# Editing a minibinder against an archaeal thioesterase superfamily protein

The starting design is a 64-residue minibinder that lays two helices against a thioesterase superfamily protein from Archaea.

Target sequence: MDEQEIIEQLVNRDAFMNYVGIRTKILGEGKAESVLQLEEKHMRLGNFLNGGVICSLVDIAGGTAVLSTSKRNQVTTDLHINFLNPLSKSPARAVGEVIRKGKNICVAKVEVFDGEGKLCAFATGSWFIFRD

Starting design: SDSDGGGTPEQRAERRMKRVILKRAVRVGYVRDPAAVDPDSEDAEEVKEDAERKVDEVYDALMQ

Here is the predicted structure of the unmutated complex.
């Protein structure tokens, strides 16, 4: 039984992410992809993807990338997000990749693309790993 | 013949798989471990039921 497949299923049963409509895959140890098909409820005035939804994509993609390496309960300690371009072309796709594995702190980068492959946000984040 | 806890080979395999799923779900923090909750606490039954439901859902998804 593939441990990464179990973790992927657990991640995709998160109630808030299901409410938003985000689906996540583990692409390999330390790398994950989260995808959202854009719907009206995700859009802000001006018909761009809401920045808070982008934050959610960043958190789950980066967090899942970290989770795939640590395989332990964790919490986000910080996210730093640059919104580089408005996002309006479905789907939104976030790719998280671990860039530093510490014993209790892991760091990941996250890139968010629109449906045409345009980079719309870049982020870094850190996660605290519970080791008991 | 003793019918408690034995079951068919398929039922035994299912129980073993669900125990593995539970262990991993606890480790990654998606459920509280029912075995680690004070059995006299007011939420002990809810923790058990929540864990069983989530484990069953993951099992069904993996087996499809």

Every structure and outcome here is a prediction, with no binding experiment behind it.

The site comprises the target's N-terminal helix and a neighboring patch around L67 and the K71–N73 loop. On binder helix 1, M17 and V20 rest on target M1, R24 lies across target I6 and forms a salt bridge with E3, and A25 faces target L10. Binder R27 and V28 reach the neighboring patch, while Y30, in the following loop, covers target L10 and V11. From helix 2, binder E57 pairs with target R13, and V58 and L62 meet target Q9.

Each mutant is built on, and compared with, the working design, meaning the best so far. At first this is the starting design.

## V28E/L62Y

Binder V28 sits against target I7, L67 and K71, and binder L62 against target E5 and Q9. With glutamate and tyrosine in their places, the mutant underperforms heavily in silico and is dropped. It has no dependable pose. A carboxylate among nonpolar side chains is a plausible cause, but the bulkier tyrosine could also contribute.

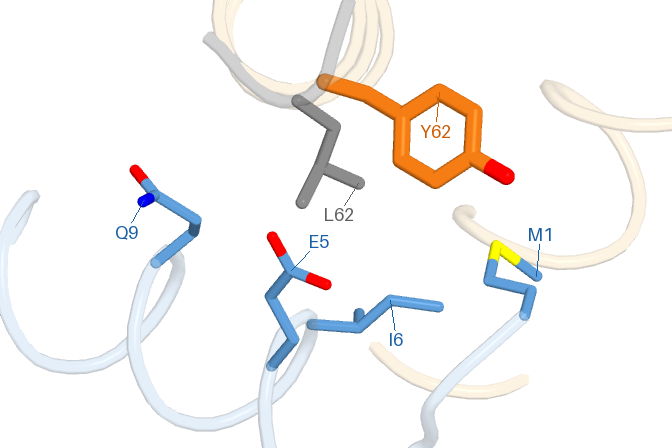
L62Y laid onto the working design's pose, with the old side chain gray, the new one orange, and target M1, E5, I6 and Q9 blue. Each close-up shows one of several predicted models, with close polar atoms joined by dashes; some don't hold up in repeat predictions, and the text doesn't count them.

## A61R

On helix 2, A61 only grazes target Q9. Arginine here performs about the same in silico, so alanine stays. The longer side chain approaches target R23, another positive charge, and any repulsion appears too mild to matter.

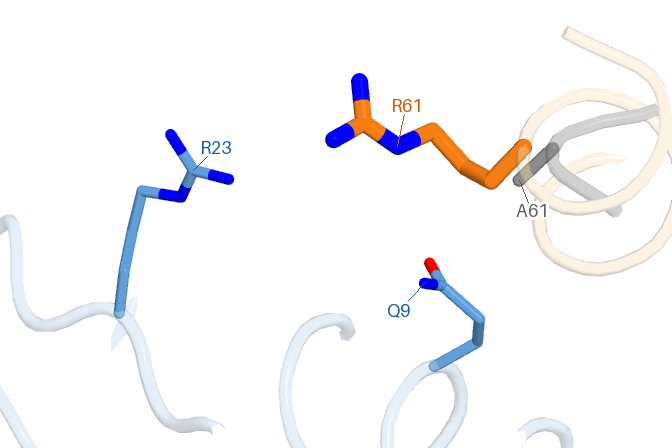
A61R with target Q9 and R23.

## A25V

This edit enlarges the helix 1 methyl group that touches target L10. In silico, the mutant underperforms by a wide margin and cannot be placed reliably on the target. Valine branches right beside the backbone, which may crowd this spot and generally suits a helix less well than alanine does.

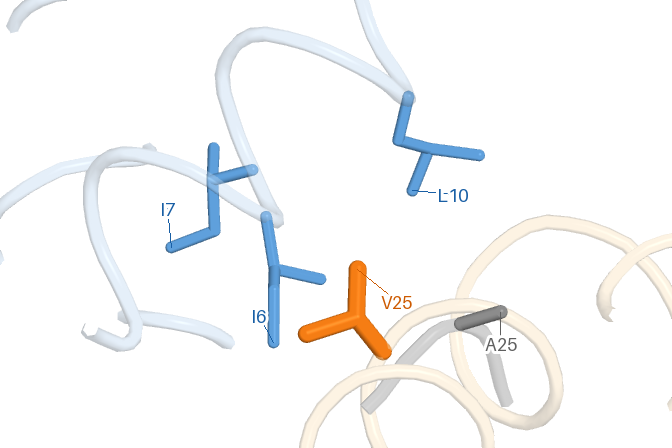
A25V with target I6, I7 and L10.

## R27L

Binder R27 lies along the similarly charged target R72, and its backbone hydrogen-bonds to that of target N73. Leucine removes the charge, and the mutant strongly underperforms in silico. Its placement is uncertain. Perhaps this polar edge of the site needs a polar partner more than it needs relief from repulsion.

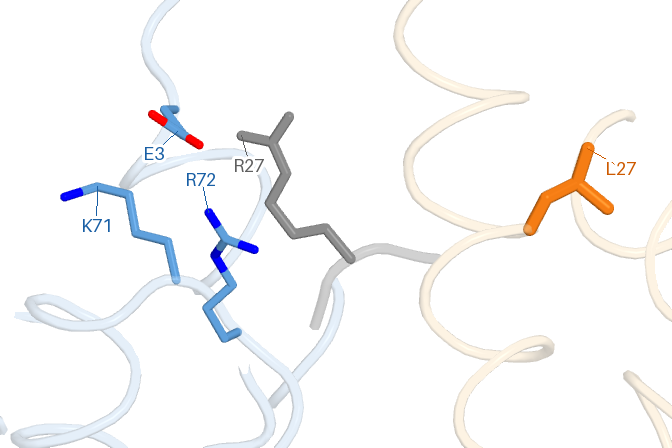
R27L overlaid on the working design's pose, with target E3, K71 and R72.

## G29R/L62Y

G29, in the loop after helix 1, brushes target N73, while binder L62 contacts target E5 and Q9. Enlarging both gives a mutant that underperforms severely in silico, with no clear docking arrangement. Glycine may permit a turn that arginine resists, although L62Y is again present and the effects cannot be separated.

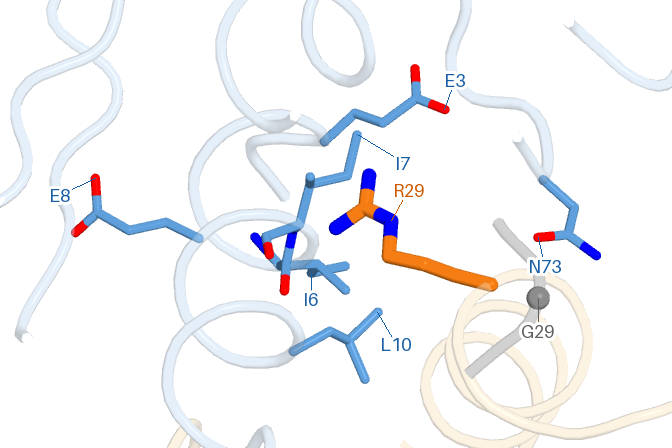
G29R on the working design's pose, with target residues including I7, L10 and N73.

## R27N/G29N

Asparagine replaces both R27, which adjoins target R72 and N73, and G29, which lightly touches N73. The pair underperforms greatly in silico and yields no trustworthy pose. Losing either the charged side chain or glycine's backbone freedom could be responsible.

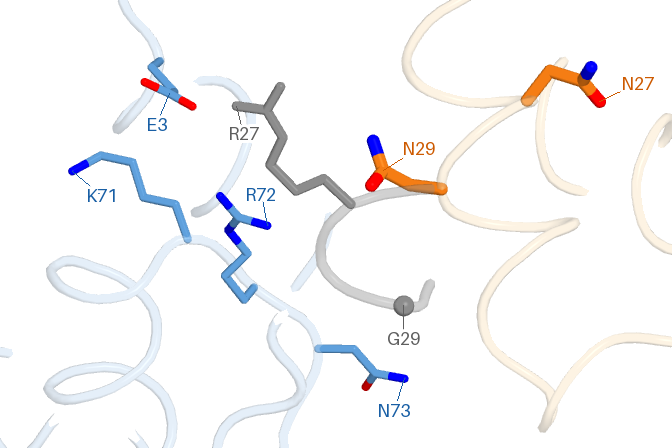
R27N/G29N superimposed on the working design's pose, with target E3, K71, R72 and N73.

## I21F/V28E

Both edits fall on helix 1, where I21 skims target I6 and V28 meets target I7, L67 and K71. The mutant underperforms sharply in silico, and its position on the target is unresolved. Both mutants carrying V28E share this fate, which casts suspicion on the glutamate without isolating it.

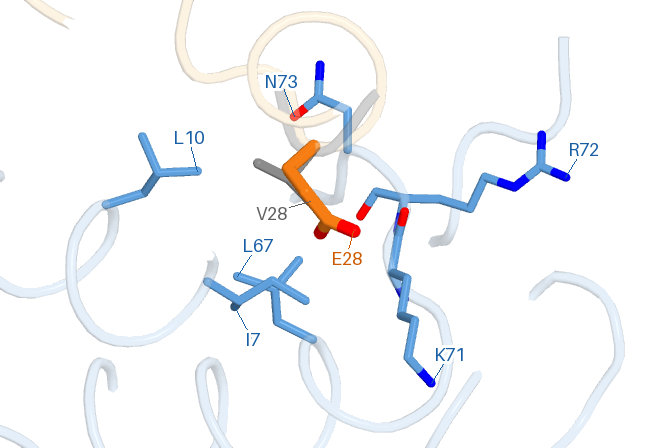
V28E placed on the working design's pose, with target residues including I7, L67 and K71.

## M17D/A25M

On helix 1, M17 contacts target M1 and A25 contacts target L10. With aspartate and methionine, the mutant outperforms in silico and becomes the working design.

Each new residue keeps its predecessor's partner. Binder E57 trades its packing against target R13 for a backbone hydrogen bond, binder Y30 leaves target V11, and binder V58 leaves target L10. Methionine is flexible and unbranched, so it may fit around L10 where valine cannot. Aspartate might suit the target's nearby amino terminus. Because the edits arrive together, neither can take the credit alone.

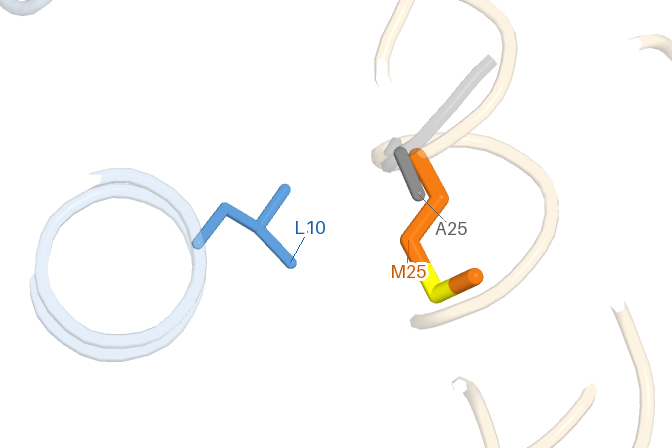
A25M with target L10.

## E57K

E57, on helix 2, has a backbone hydrogen bond with target R13. Reversing its charge makes the mutant underperform markedly in silico, so glutamate stays. The hydrogen bond survives, which points to the side chain: lysine likely turns attraction to the arginine into repulsion.

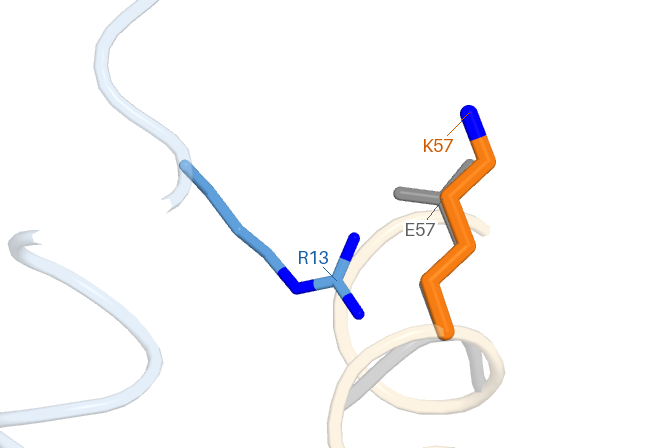
E57K with target R13.

## D4P

D4 lies in the binder's N-terminal loop and has no lasting contact with the target. The proline mutant runs level with the working design in silico and is not adopted. Proline finds no partner either, and a new contact between binder R24 and target I7 brings no evident benefit.

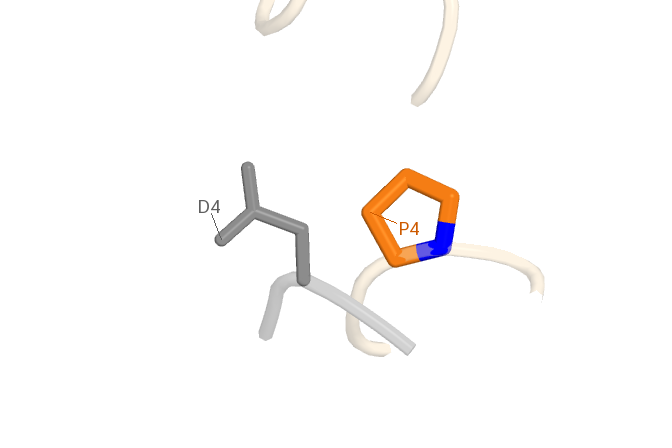
D4P, with no target residue near enough to draw.

## R24V

R24, on helix 1, lies against target E3 and I6 and forms a salt bridge with E3. With valine here, the mutant outperforms by a wide margin in silico, and the edit joins M17D/A25M in the working design.

Valine gives up the salt bridge but still touches both residues. Binder Y59 now reaches target M1, binder L62 reaches target I6, and the close approach of like charges between binder R27 and target R72 disappears. A compact nonpolar side chain probably covers I6 while letting helix 2 settle closer, which would more than repay the loss of an exposed ion pair.

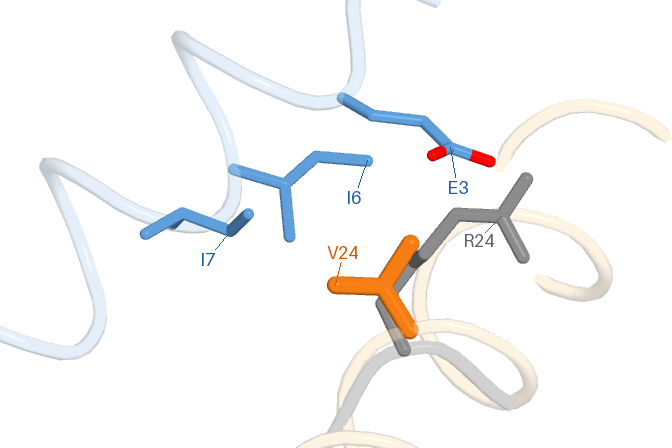
R24V with target E3, I6 and I7.

## M25D

Binder M25 rests on target L10. Aspartate at this position underperforms drastically in silico, leaving no credible pose. The likely cost is that a short, charged side chain must shed water beside a leucine that offers no polar interaction in return.

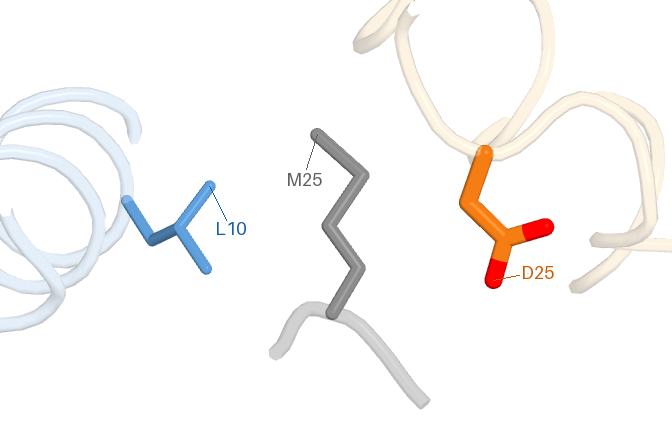
M25D laid onto the working design's pose, with target L10.

## Y30H/V58F

Binder Y30 covers target L10 from the loop, and V58 touches target Q9 and R13 from helix 2. In silico, the double mutant substantially underperforms.

H30 keeps only a faint contact with L10, while F58 spreads across target I6, Q9, L10 and R13. Binder E57 loses its salt bridge to R13, and binder V20 and Y59 both lose target M1. The phenyl ring may wedge the surfaces apart despite its own wider reach, though the smaller, more polar histidine could share the blame.

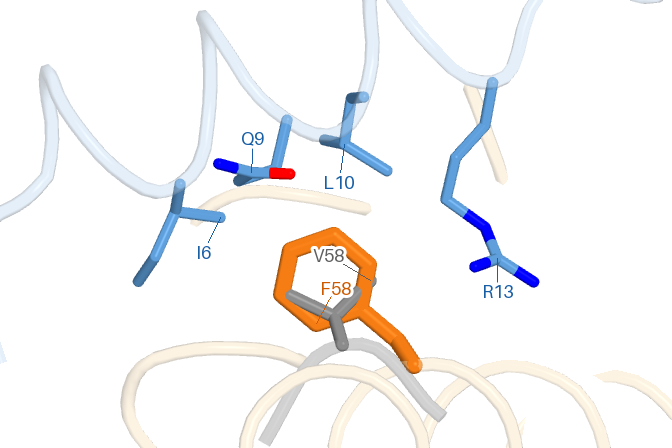
V58F with target I6, Q9, L10 and R13.

## V28T

In the working design, V28 nestles against target L67, K71 and R72. Threonine swaps one methyl for a hydroxyl and roughly ties in silico, so valine stays. T28 touches those residues only lightly, along with target L10 and N73. Its valine-like shape may be enough to make some polarity tolerable.

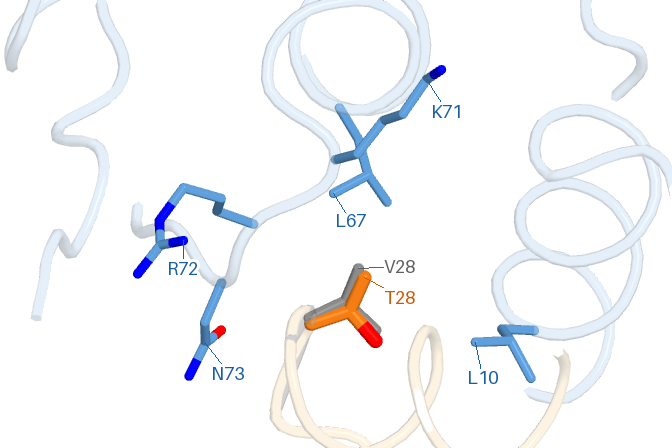
V28T with target L10, L67, K71, R72 and N73.

## I21V

I21, on helix 1, now contacts target M1 and I6. Trimming it by one carbon leaves performance essentially unchanged in silico, and the edit is not kept. V21 retains I6 and loses M1, which may be adequately covered by other binder residues.

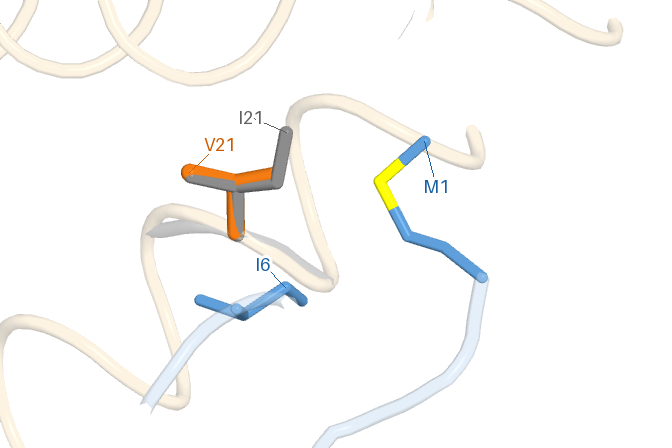
I21V with target M1 and I6.

## Y59H

Y59 leans on target M1 from helix 2. The histidine mutant performs on a par with the working design in silico, and tyrosine remains. The smaller ring hardly reaches M1, again suggesting that an individual contact there can be spared.

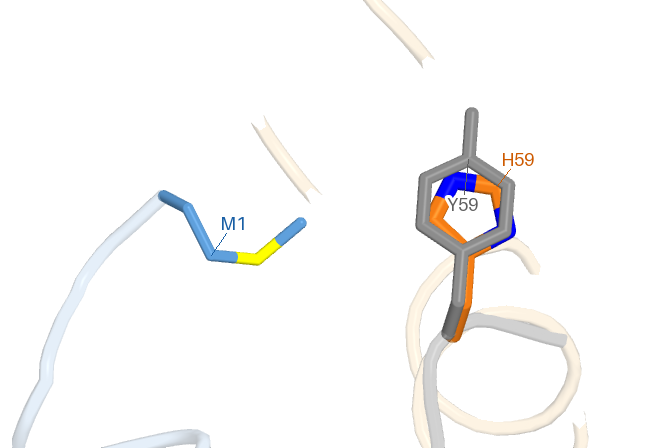
Y59H with target M1.

## V28A

This edit removes both methyl branches from the binder valine that meets target L67, K71 and R72. The mutant underperforms heavily in silico.

Alanine only skims that patch and target N73. On helix 2, V58 also loses target R13, and L62 loses target I6. Threonine's contacts are light too, so local contacts alone do not explain the difference. Valine-sized bulk may help hold the whole binder at a suitable angle.

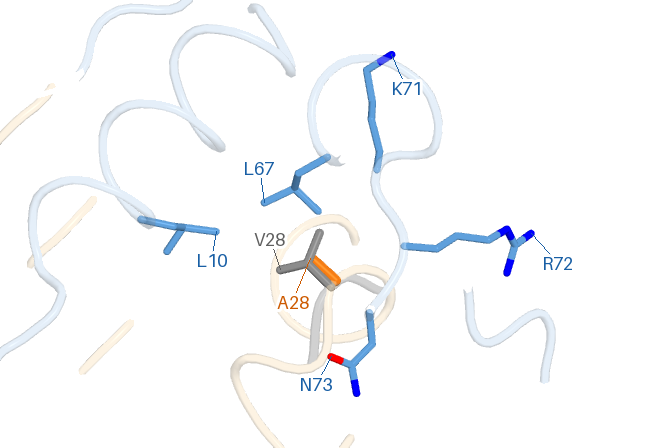
V28A with target L10, L67, K71, R72 and N73.

## D17M/M25A

Binder D17, on target M1, and binder M25, on target L10, return to their starting identities while V24 stays. The mutant underperforms in silico and is set aside.

Both positions keep their partners, but helix 2 loses the contacts of V58, Y59 and L62 with target R13, M1 and I6, respectively. The D17 and M25 pair thus seems to help seat that helix alongside V24, though their separate contributions remain unknown.

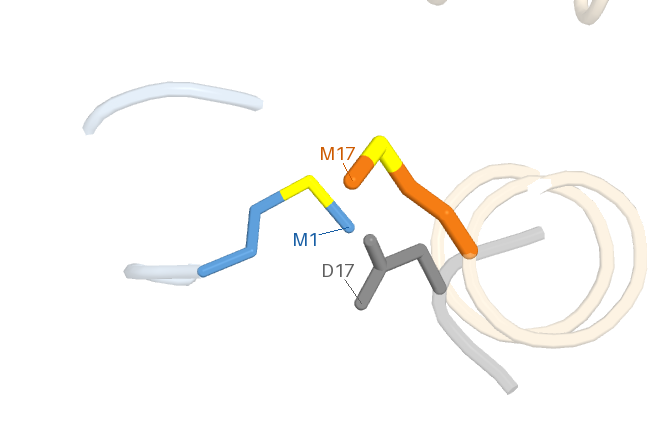
D17M with target M1.

## R27D

Binder R27 now forms a salt bridge with target E3, hydrogen-bonds to the backbone of target K71, and lies along K71 and R72. Aspartate reverses the charge and comes out about even in silico, so arginine is retained.

D27 forms a salt bridge with target R72 instead and preserves the backbone hydrogen bond to target N73. Binder V28 loses target R72, and binder L62 loses target I6. With both an acid and a base nearby, either charge can apparently find a partner, an option leucine lacks, although leucine is tested only on the starting design.

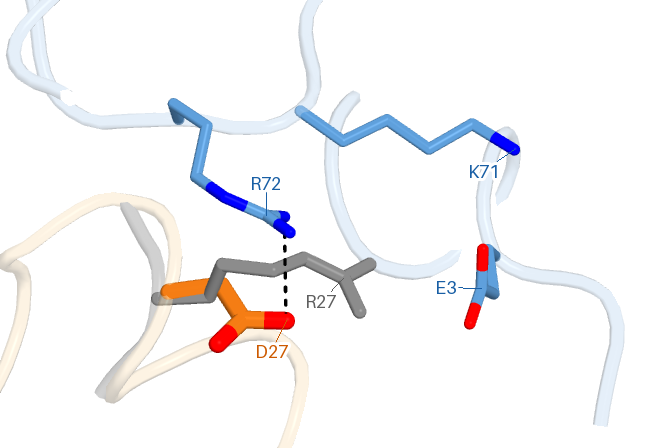
R27D with target E3, K71 and R72.

## M17D/R24V/A25M

The best design overall carries these three edits, all on helix 1. It far outperforms the starting design in silico, and its interface is predicted with confidence.

Final design: SDSDGGGTPEQRAERRDKRVILKVMVRVGYVRDPAAVDPDSEDAEEVKEDAERKVDEVYDALMQ

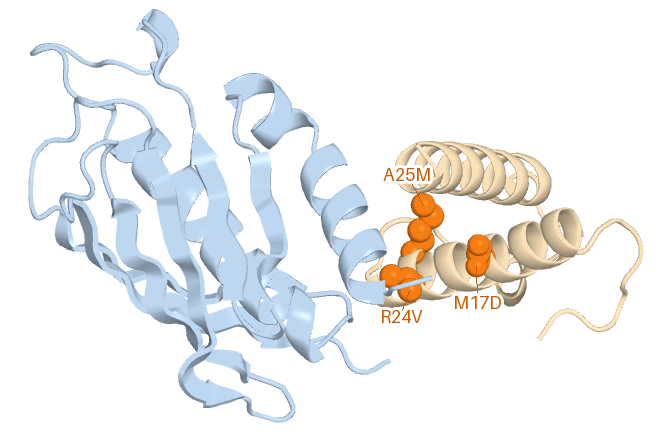
The whole final complex, with the target pale blue, the binder pale orange, and the M17D/R24V/A25M side chains as orange spheres.

## What this target wants from a binder

The predictions favor a nonpolar center on binder helix 1, with each side chain sized to its place. Compact valine suits position 24, against target E3 and I6. Methionine at 25, facing target L10, is favored in combination with aspartate at 17, whereas valine or aspartate at 25 is strongly disfavored. Position 28 appears to need the bulk of valine or threonine beside target L67 and K71. Alanine seems too small, and glutamate is suspect.

At the edges, the predictions favor charges that have partners. Binder position 57 prefers glutamate to lysine opposite target R13. Position 27 accepts arginine or aspartate, each keeping the backbone bond to target N73, and leucine is best avoided there.

Binder Y30, V58 and L62 complete the modelled interface along the target's first helix. They and G29 are sensible to keep, though they change only in double mutants. There is more freedom at binder positions 4, 21, 59 and 61, where the single edits tried make little difference to predicted binding.